Side-chain replacements in an antibody Fv against a heavy-metal-associated domain

The target is a heavy-metal-associated domain-containing protein from Gemmatimonadota.

Target sequence: METARLKIGGMTCGHCVETVEKVLQNQGGVRNATVHLDSGAADVEYDAGSIAPEQLIAAVEAEGYTAAIGGNSAGGAR

Starting Fv, numbered sequentially along each chain: VH: EVQLQQSGAELVKAGASVKLSCPASGLTDTFSSSHWVKQRPEQGLEWIGRIDLETGKTKFDPKFQGKATITADTSSNTAYLQLSSLTSEDTAVYYCARQDYLGLHYWGQGTTLTVSS VL: DIQMTQSSSSFSVSLGDRVTITCKATEDIKKYLAWYQQKPGSAPRLLISGASKLETGVPSRFSGSGSGKDYTLSITSLQTEDVATYYCQQLYGETMTFGGGTKLEIK

Co-folded model of the target and the binder:
């Protein structure tokens, strides 16, 4: 399991937060998705053998938001 | 320090259009949205709509669809409200506000619009 | 769209009173509710966000509570500077509607 942090734009309402969480959690290979409205970010635990971060971004963008890979420490997630 | 310095009072004839501005200073968060709120004399607050400053997407209360247009210029950190086909019902104070997290934390001083016949 | 109702448009109050202002939504807004104070001639001021979070600089005599469709703003030991109109706003839906307002007036 790996963790990706996504920066999400356009997420300004409670329904918006729930939509993004549901979309991410419904992707095959995602174990958990937590959306943080205060930082405009989502933390996603996923099976890298099943899904890539680019697919997570595409799922969020299909709902009308923007998404990008955000803040990793140098040398990746350890 | 965050400041929203709204444009000055407007006196405009019925049937015309008007564009109100809300330049902001002191904001560093690009994820905020800009909101416009109407308040008629001695009346409550009416939410007009918002623009997401990162995506440019807008949402409006259905009551203002076709009446109001919201735009922004990110280079000048300014939001705009345009009102078309003005009537006496558009006479009000118009506030701009910036959302921070779960509330409208920053408010302009309001712009008084008077629509004359 | 989600509508917000403040059942009382005004209250007559005395200094030192405990005042409770209510706000009801037409659907569950999951605590995505803000409270604002507005004095004549001034812009609204955010008091409470997330139904219960007291914003910085707001006196501790203010508090918010509620869940689902039903929310309250409470003021303990009312002061002269608390005489104002109070609005709720839901931020759950994409159209962020206000309640009609509740004005506090001194007896």
């Amino acid at each position: 399991m790996e963790t990706a942090r996504l920066k999400i734009g356009g997420m300004t309402c409670g329904h918006c937060v729930e939509t993004v969480e549901k979309v991410l959690q419904n992707q095959g290979g995602v174990r958990n998705a937590t959306v943080h409205l205060d930082s405009g970010a989502a933390d996603v635990e996923y099976d890298a053998g099943s899904i890539a971060p680019e697919q997570l971004i595409a799922a969020v963008e299909a709902e009308g938001y923007t998404a990008a890979i955000g803040g990793n420490s140098a040398g990746g997630a350890r | 320090e965050v400041q929203l310095q709204q444009s000055g009072a407007e006196l405009v004839k019925a049937g015309a259009s008007v564009k109100l501005s809300c330049p902001a200073s002191g904001l560093t968060d690009t994820f905020s949205s800009s909101h416009w709120v109407k308040q008629r004399p001695e009346q409550g607050l009416e939410w007009i709509g918002r623009i997401d400053l990162e995506t440019g997407k807008t949402k409006f209360d259905p009551k203002f669809q076709g009446k109001a247009t919201i735009t922004a210029d990110t280079s000048s950190n300014t939001a705009y409200l345009q009102l078309s086909s003005l009537t006496s019902e558009d006479t009000a104070v118009y506030y701009c506000a910036r959302q921070d997290y779960l509330g409208l934390h920053y408010w302009g001083q309001g712009t008084t619009l008077t629509v004359s016949s | 769209d989600i509508q917000m109702t403040q059942s009382s448009s005004s209250f007559s109050v005395s200094l030192g009173d405990r005042v409770t202002i209510t706000c009801k939504a037409t659907e569950d807004i999951k605590k995505y509710l803000a409270w604002y104070q507005q004095k004549p001639g001034s812009a609204p001021r955010l008091l409470i966000s997330g139904a219960s979070k007291l914003e910085t600089g707001v006196p501790s005599r203010f508090s918010g509570s509620g869940s689902g469709k039903d929310y309250t703003l409470s003021i303990t030991s009312l002061q002269t500077e608390d005489v104002a109109t109070y609005y709720c706003q839901q931020l759950y839906g994409e159209t962020m509607t206000f309640g009609g307002g509740t004005k506090l007036e001194i007896k």

All structures and binding outcomes are predictions from modeled interfaces, not measurements.

In round 1, for the heavy R50L + heavy L102E + light Y92K variant, predicted binding to the target improves. In CDR-L3, light K92 keeps the tyrosine's backbone hydrogen bonds to target G14 and H15 and turns its hydrogen bond with helical E18 into a salt bridge. Heavy L50 rests against target T12, where arginine made a hydrogen bond, and heavy K59 now hydrogen-bonds there. Heavy E102 lies against target L37 and D38, despite sharing the latter's charge. The salt bridge plausibly helps, although the effects cannot be separated. This variant becomes the template.

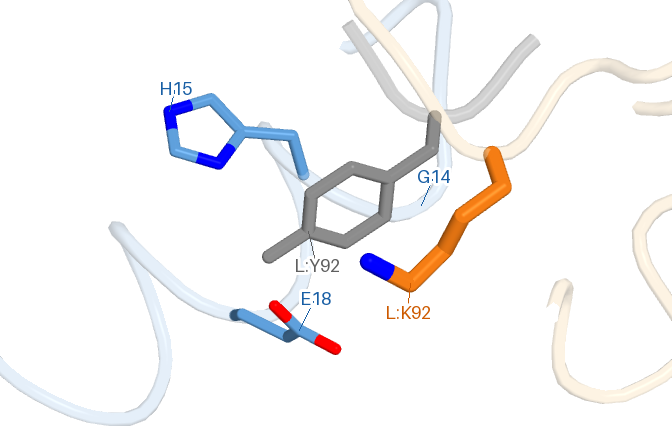
Light Y92K beside target G14, H15 and E18, with the old side chain gray, the new one orange and target residues blue. Dashes in these pictures mark polar contacts in a single prediction; the text counts only contacts that most of the models share.

In round 2, for heavy F31W + light Y32E, predicted affinity relative to the template falls sharply. In the template, heavy F31 of CDR-H1 covers target strand residues K7, I8 and G9, and light Y32 of CDR-L1 covers G14 and L37. The variant cannot be placed reliably, so its contacts are unknown. Tryptophan may be too bulky, or glutamate ill suited to a nonpolar patch.

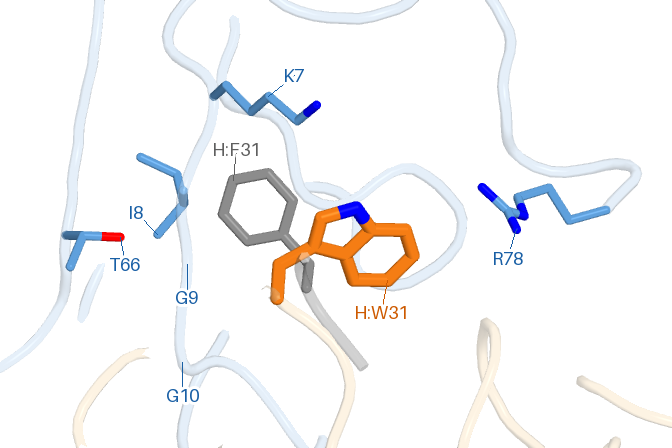
Heavy F31W, laid onto the earlier design's pose, near target K7, I8, G9, G10, T66 and R78.

In round 3, the predicted effect of heavy F31Y + light Y32W is that binding gets weaker. Heavy Y31 hydrogen-bonds to target K7 but leaves I8 and G9. Light W32 extends its reach to target C13 and V17, while heavy Q99 stops packing against T12. The added contacts apparently do not repay those lost, and the template stands.

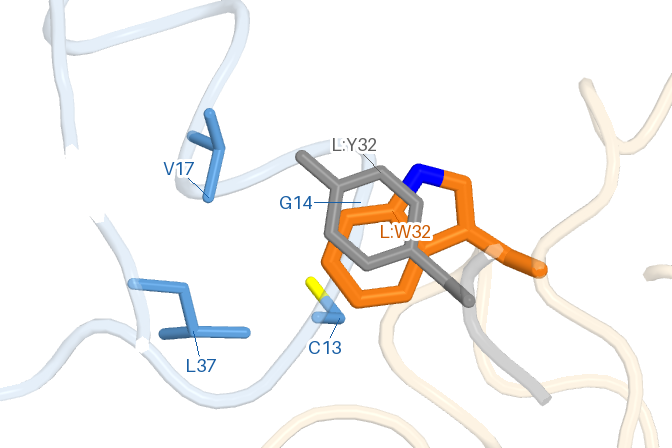
Light Y32W with target C13, G14, V17 and L37.

In round 4, with heavy Y101G, modeled binding improves. This CDR-H3 tyrosine lay along target L37 to G40, whereas glycine only grazes L37 and D38. A salt bridge from light K53 to target D38 also disappears. These losses do not explain the gain, though removing the ring may relieve crowding or let CDR-H3 bend more favorably. The replacement is carried forward.

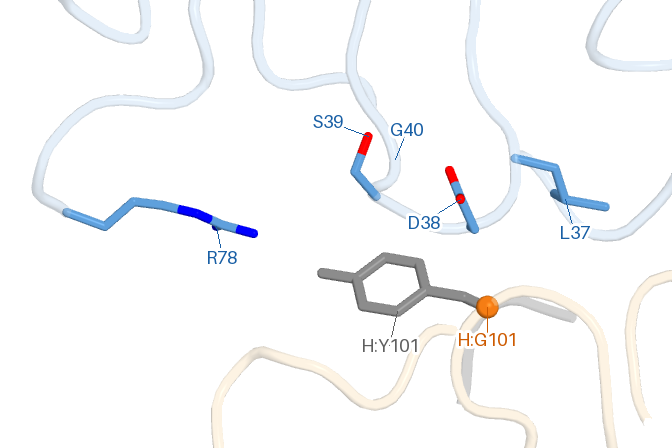
Heavy Y101G beside target L37, D38, S39, G40 and R78.

In round 5, for heavy D52S + heavy E54A, predicted affinity rises. In CDR-H2, heavy A54 settles against target G9 in place of the glutamate's hydrogen bond to T66, and heavy S52, like the aspartate, makes only marginal contact with G10. Small neutral residues may suit this glycine-rich surface because they approach it without the cost of desolvating a charge. Both join the template.

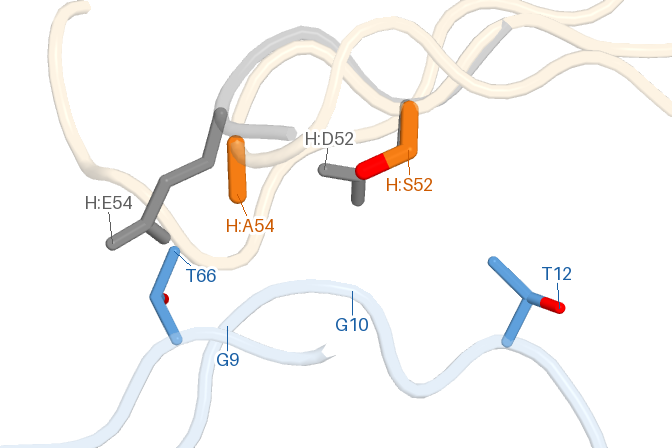
Heavy E54A and D52S near target G9, G10, T12 and T66.

In round 6, heavy S33Y + heavy S52D + light L91Y is expected to leave binding neither stronger nor weaker. Heavy Y33 reaches well beyond the serine and hydrogen-bonds to the target backbone at G10 and M11, while heavy D52 stays peripheral. Light Y91 keeps its backbone bond to target G14 and adds contact with L37. However, the pose moves, parting heavy F31 from target I8, heavy A54 from G9 and light M96 from C13. Gains and losses seem to cancel, and the template is retained.

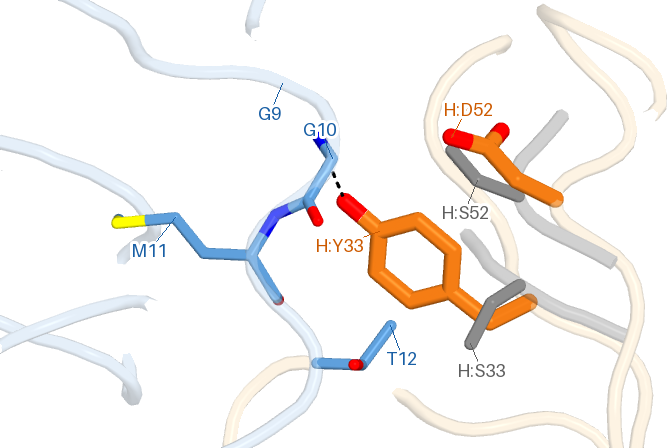
Heavy S33Y and S52D with target G9, G10, M11 and T12.

In round 7, for heavy G101R + light Y32W, predicted binding deteriorates markedly. Heavy R101 lies against target D38 without forming a salt bridge, and heavy E102 loses contact with that aspartate. Light W32 again spreads over target C13, G14, V17 and L37. Renewed bulk at heavy 101 may be costly, but the tryptophan also featured in round 3 and could share responsibility.

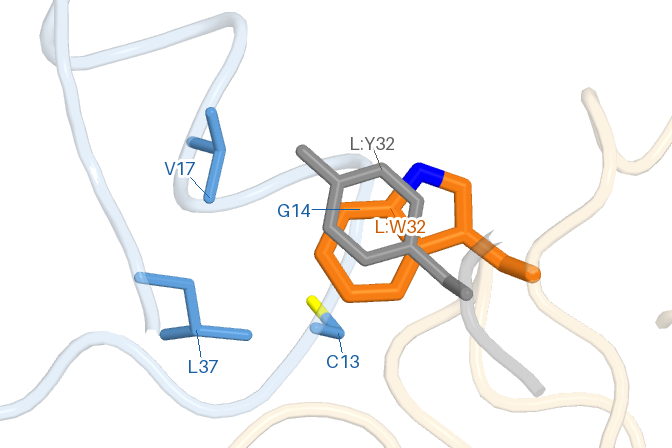
Light Y32W against target C13, G14, V17 and L37.

In round 8, for light K92I, computed affinity falls below the template's. Isoleucine preserves the backbone bonds to target G14 and H15 and packs against both, but cannot form the salt bridge to E18. As the only replacement here, it suggests that the lysine's charge is worth more than extra nonpolar contact.

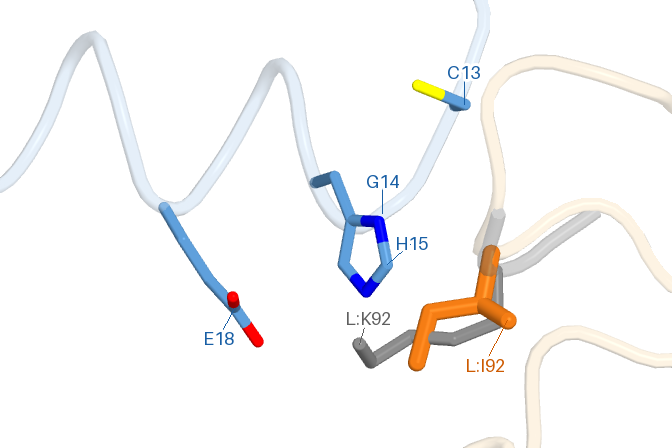
Light K92I beside target C13, G14, H15 and E18.

In round 9, the predicted effect of heavy T30Y + heavy F31N + heavy Q99H is that binding gets much weaker. Neither residue at heavy 30 engages the target consistently. Heavy N31 hydrogen-bonds to the backbone of target G10 and M11 but gives up the phenylalanine's packing on K7 and I8. Heavy H99 in CDR-H3 loses the glutamine's hydrogen bond to the T12 backbone. Either loss could underlie the decline, and none of the replacements is kept.

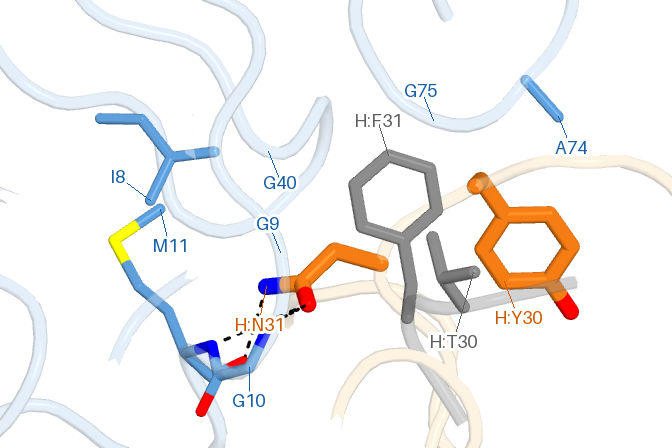
Heavy F31N and T30Y with target I8, G9, G10, M11, G40, A74 and G75.

In round 10, with heavy A54P + heavy E102Y + light G93N, modeled binding deteriorates greatly. Heavy P54 still meets target G9, and light N93 only brushes C13 and H15. Heavy Y102 keeps contact with target L37 but not D38. Removing the like-charge pairing is evidently not enough, perhaps because light Y32 also loses target L37, light K92 its packing on G14, and heavy K59 its bond to T12.

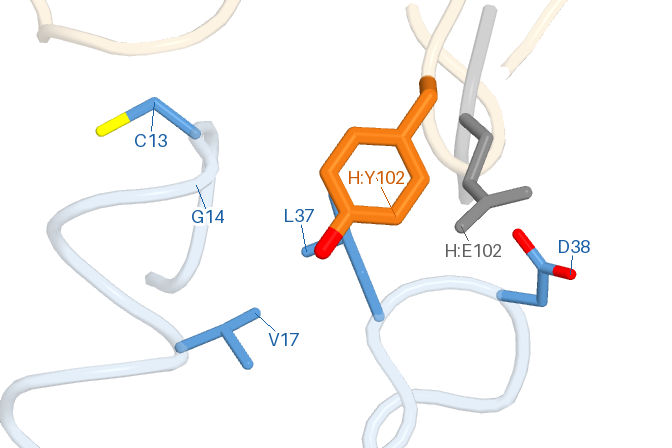
Heavy E102Y near target C13, G14, V17, L37 and D38.

In round 11, for heavy S52Y + heavy T55S + light E94D, predicted affinity falls. Heavy Y52 covers target G9 and G10 and hydrogen-bonds to T66, while heavy S55 loses the threonine's faint contacts. Light D94 adds a hydrogen bond to target H15. Yet heavy A54 leaves target G9 and light M96 leaves C13, so the new ring may displace a close fit. The template is unchanged.

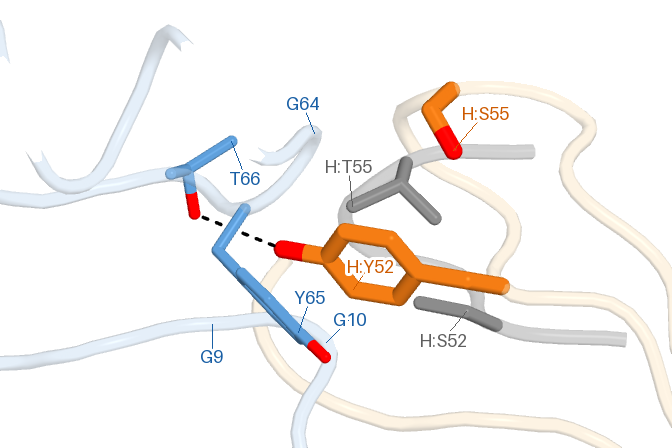
Heavy S52Y and T55S with target G9, G10, G64, Y65 and T66.

In round 12, heavy F31Y + heavy S33T + heavy E102V is expected to make binding far weaker. Heavy Y31 has no lasting contact, where phenylalanine met target K7, I8 and G40. Heavy T33 sits closer against target T12, and heavy V102 retains L37 but not D38. Lost packing at heavy 31 is a plausible cause, consistent with round 3, though it is not isolated.

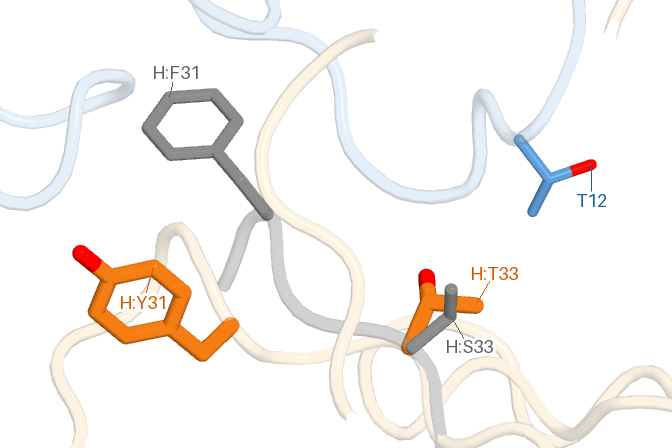
Heavy F31Y and S33T near target T12, with the old binder laid onto the new pose.

In round 13, with heavy T30D, predicted binding persists about unchanged. Neither side chain makes sustained contact with the target, so the added charge presumably has little to act on. The template keeps threonine.

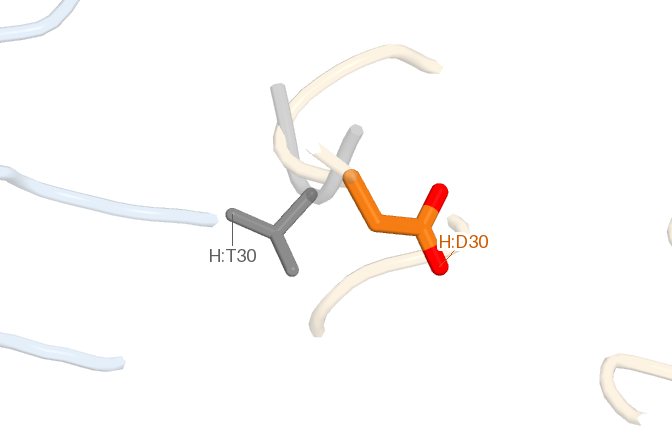
Heavy T30D, with no target residue close enough to be drawn.

In round 14, for heavy S33A + light G93S + light M96T, predicted affinity rises. Heavy A33 and light S93, like their predecessors, only skim target T12 and C13, respectively. Light T96 gives up the methionine's packing on both, and heavy K59 loses its bond to T12, while light E94 gains contact with C13. The contacts offer no clear explanation, although a shorter residue at light 96 may leave this target loop more room. All three enter the template.

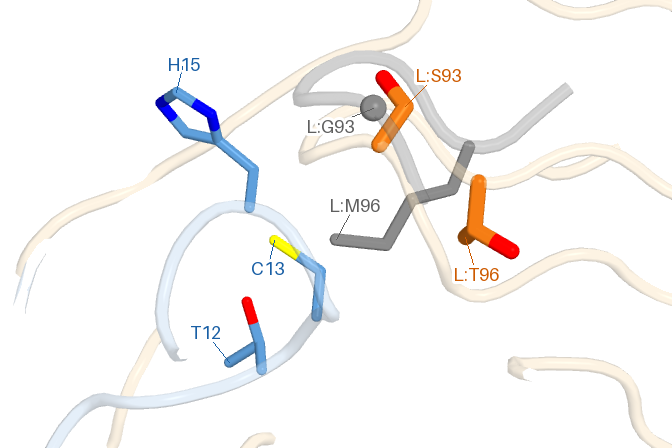
Light M96T and G93S beside target T12, C13 and H15.

In round 15, the expected effect of light K30R is that binding gets neither stronger nor weaker. Arginine reproduces the lysine's salt bridge from CDR-L1 to target E18, suggesting that either cation serves. Lysine is retained.

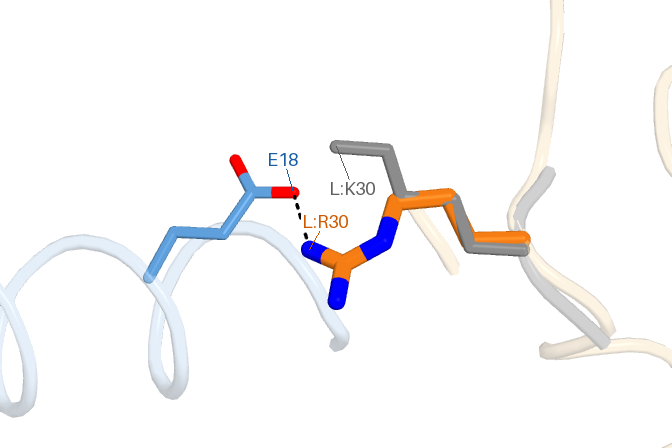
Light K30R with target E18.

In round 16, for heavy A54V + heavy G101L + light Y32H, computed binding deteriorates. Heavy V54 extends from target G9 to G10 and heavy L101 meets D38 and S39, but light H32 loses the tyrosine's contact with L37. The pose shifts, breaking the bond from heavy K57 to the target G64 backbone and the packing of light K92 on G14. The added bulk may push the Fv out of register, and the variant is not adopted.

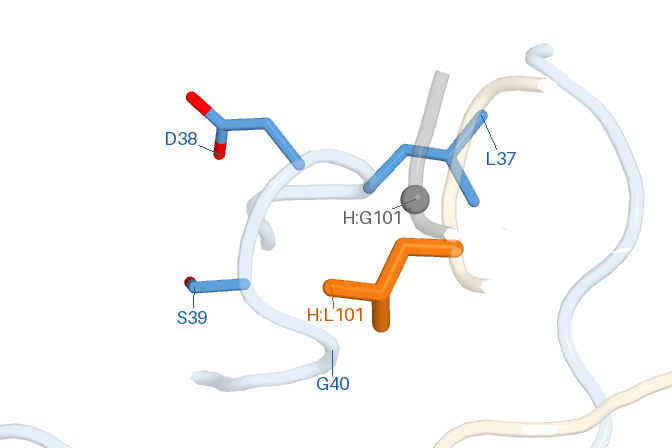
Heavy G101L beside target L37, D38, S39 and G40.

The best design is the template from round 14, which has a confidently modeled interface and is predicted to bind far better than the starting Fv. It carries heavy S33A + R50L + D52S + E54A + Y101G + L102E and light Y92K + G93S + M96T.

Final sequence: VH: EVQLQQSGAELVKAGASVKLSCPASGLTDTFSASHWVKQRPEQGLEWIGLISLATGKTKFDPKFQGKATITADTSSNTAYLQLSSLTSEDTAVYYCARQDGEGLHYWGQGTTLTVSS VL: DIQMTQSSSSFSVSLGDRVTITCKATEDIKKYLAWYQQKPGSAPRLLISGASKLETGVPSRFSGSGSGKDYTLSITSLQTEDVATYYCQQLKSETTTFGGGTKLEIK

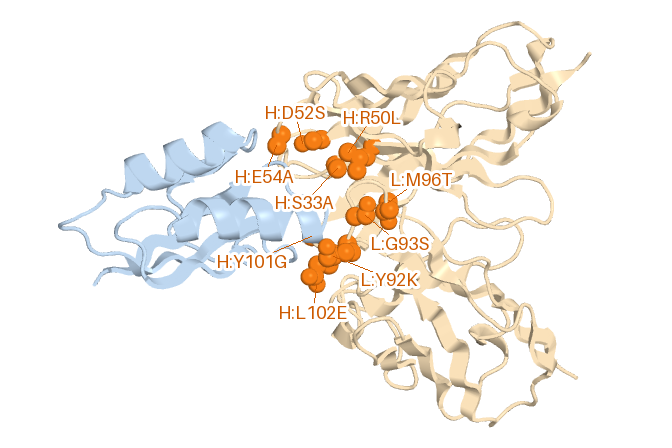
The final complex, with the target pale blue, the Fv pale orange and side chains that differ from the start as orange spheres.

The predictions favor positive charge facing target E18, supplied by lysine at light 92 and lysine or arginine at light 30, alongside backbone bonds from light 91 and 92 to the helix at G14 and H15. They favor keeping heavy F31 on the K7 to G9 strand, light Y32 over G14 and L37, heavy Q99 and L50 at T12, and heavy K57 at the G64 backbone. Heavy E102 is accommodated against L37 and D38 despite its charge. Glycine is preferred at heavy 101, and small neutral residues at heavy 52 and 54, facing G9 and G10. The predictions argue against bulk at heavy 101, a nonpolar residue in place of light K92, and exchanging heavy F31 or light Y32, although the evidence on those last two comes only from combined replacements. Across these rounds, extra contacts alone are a poor guide to predicted affinity.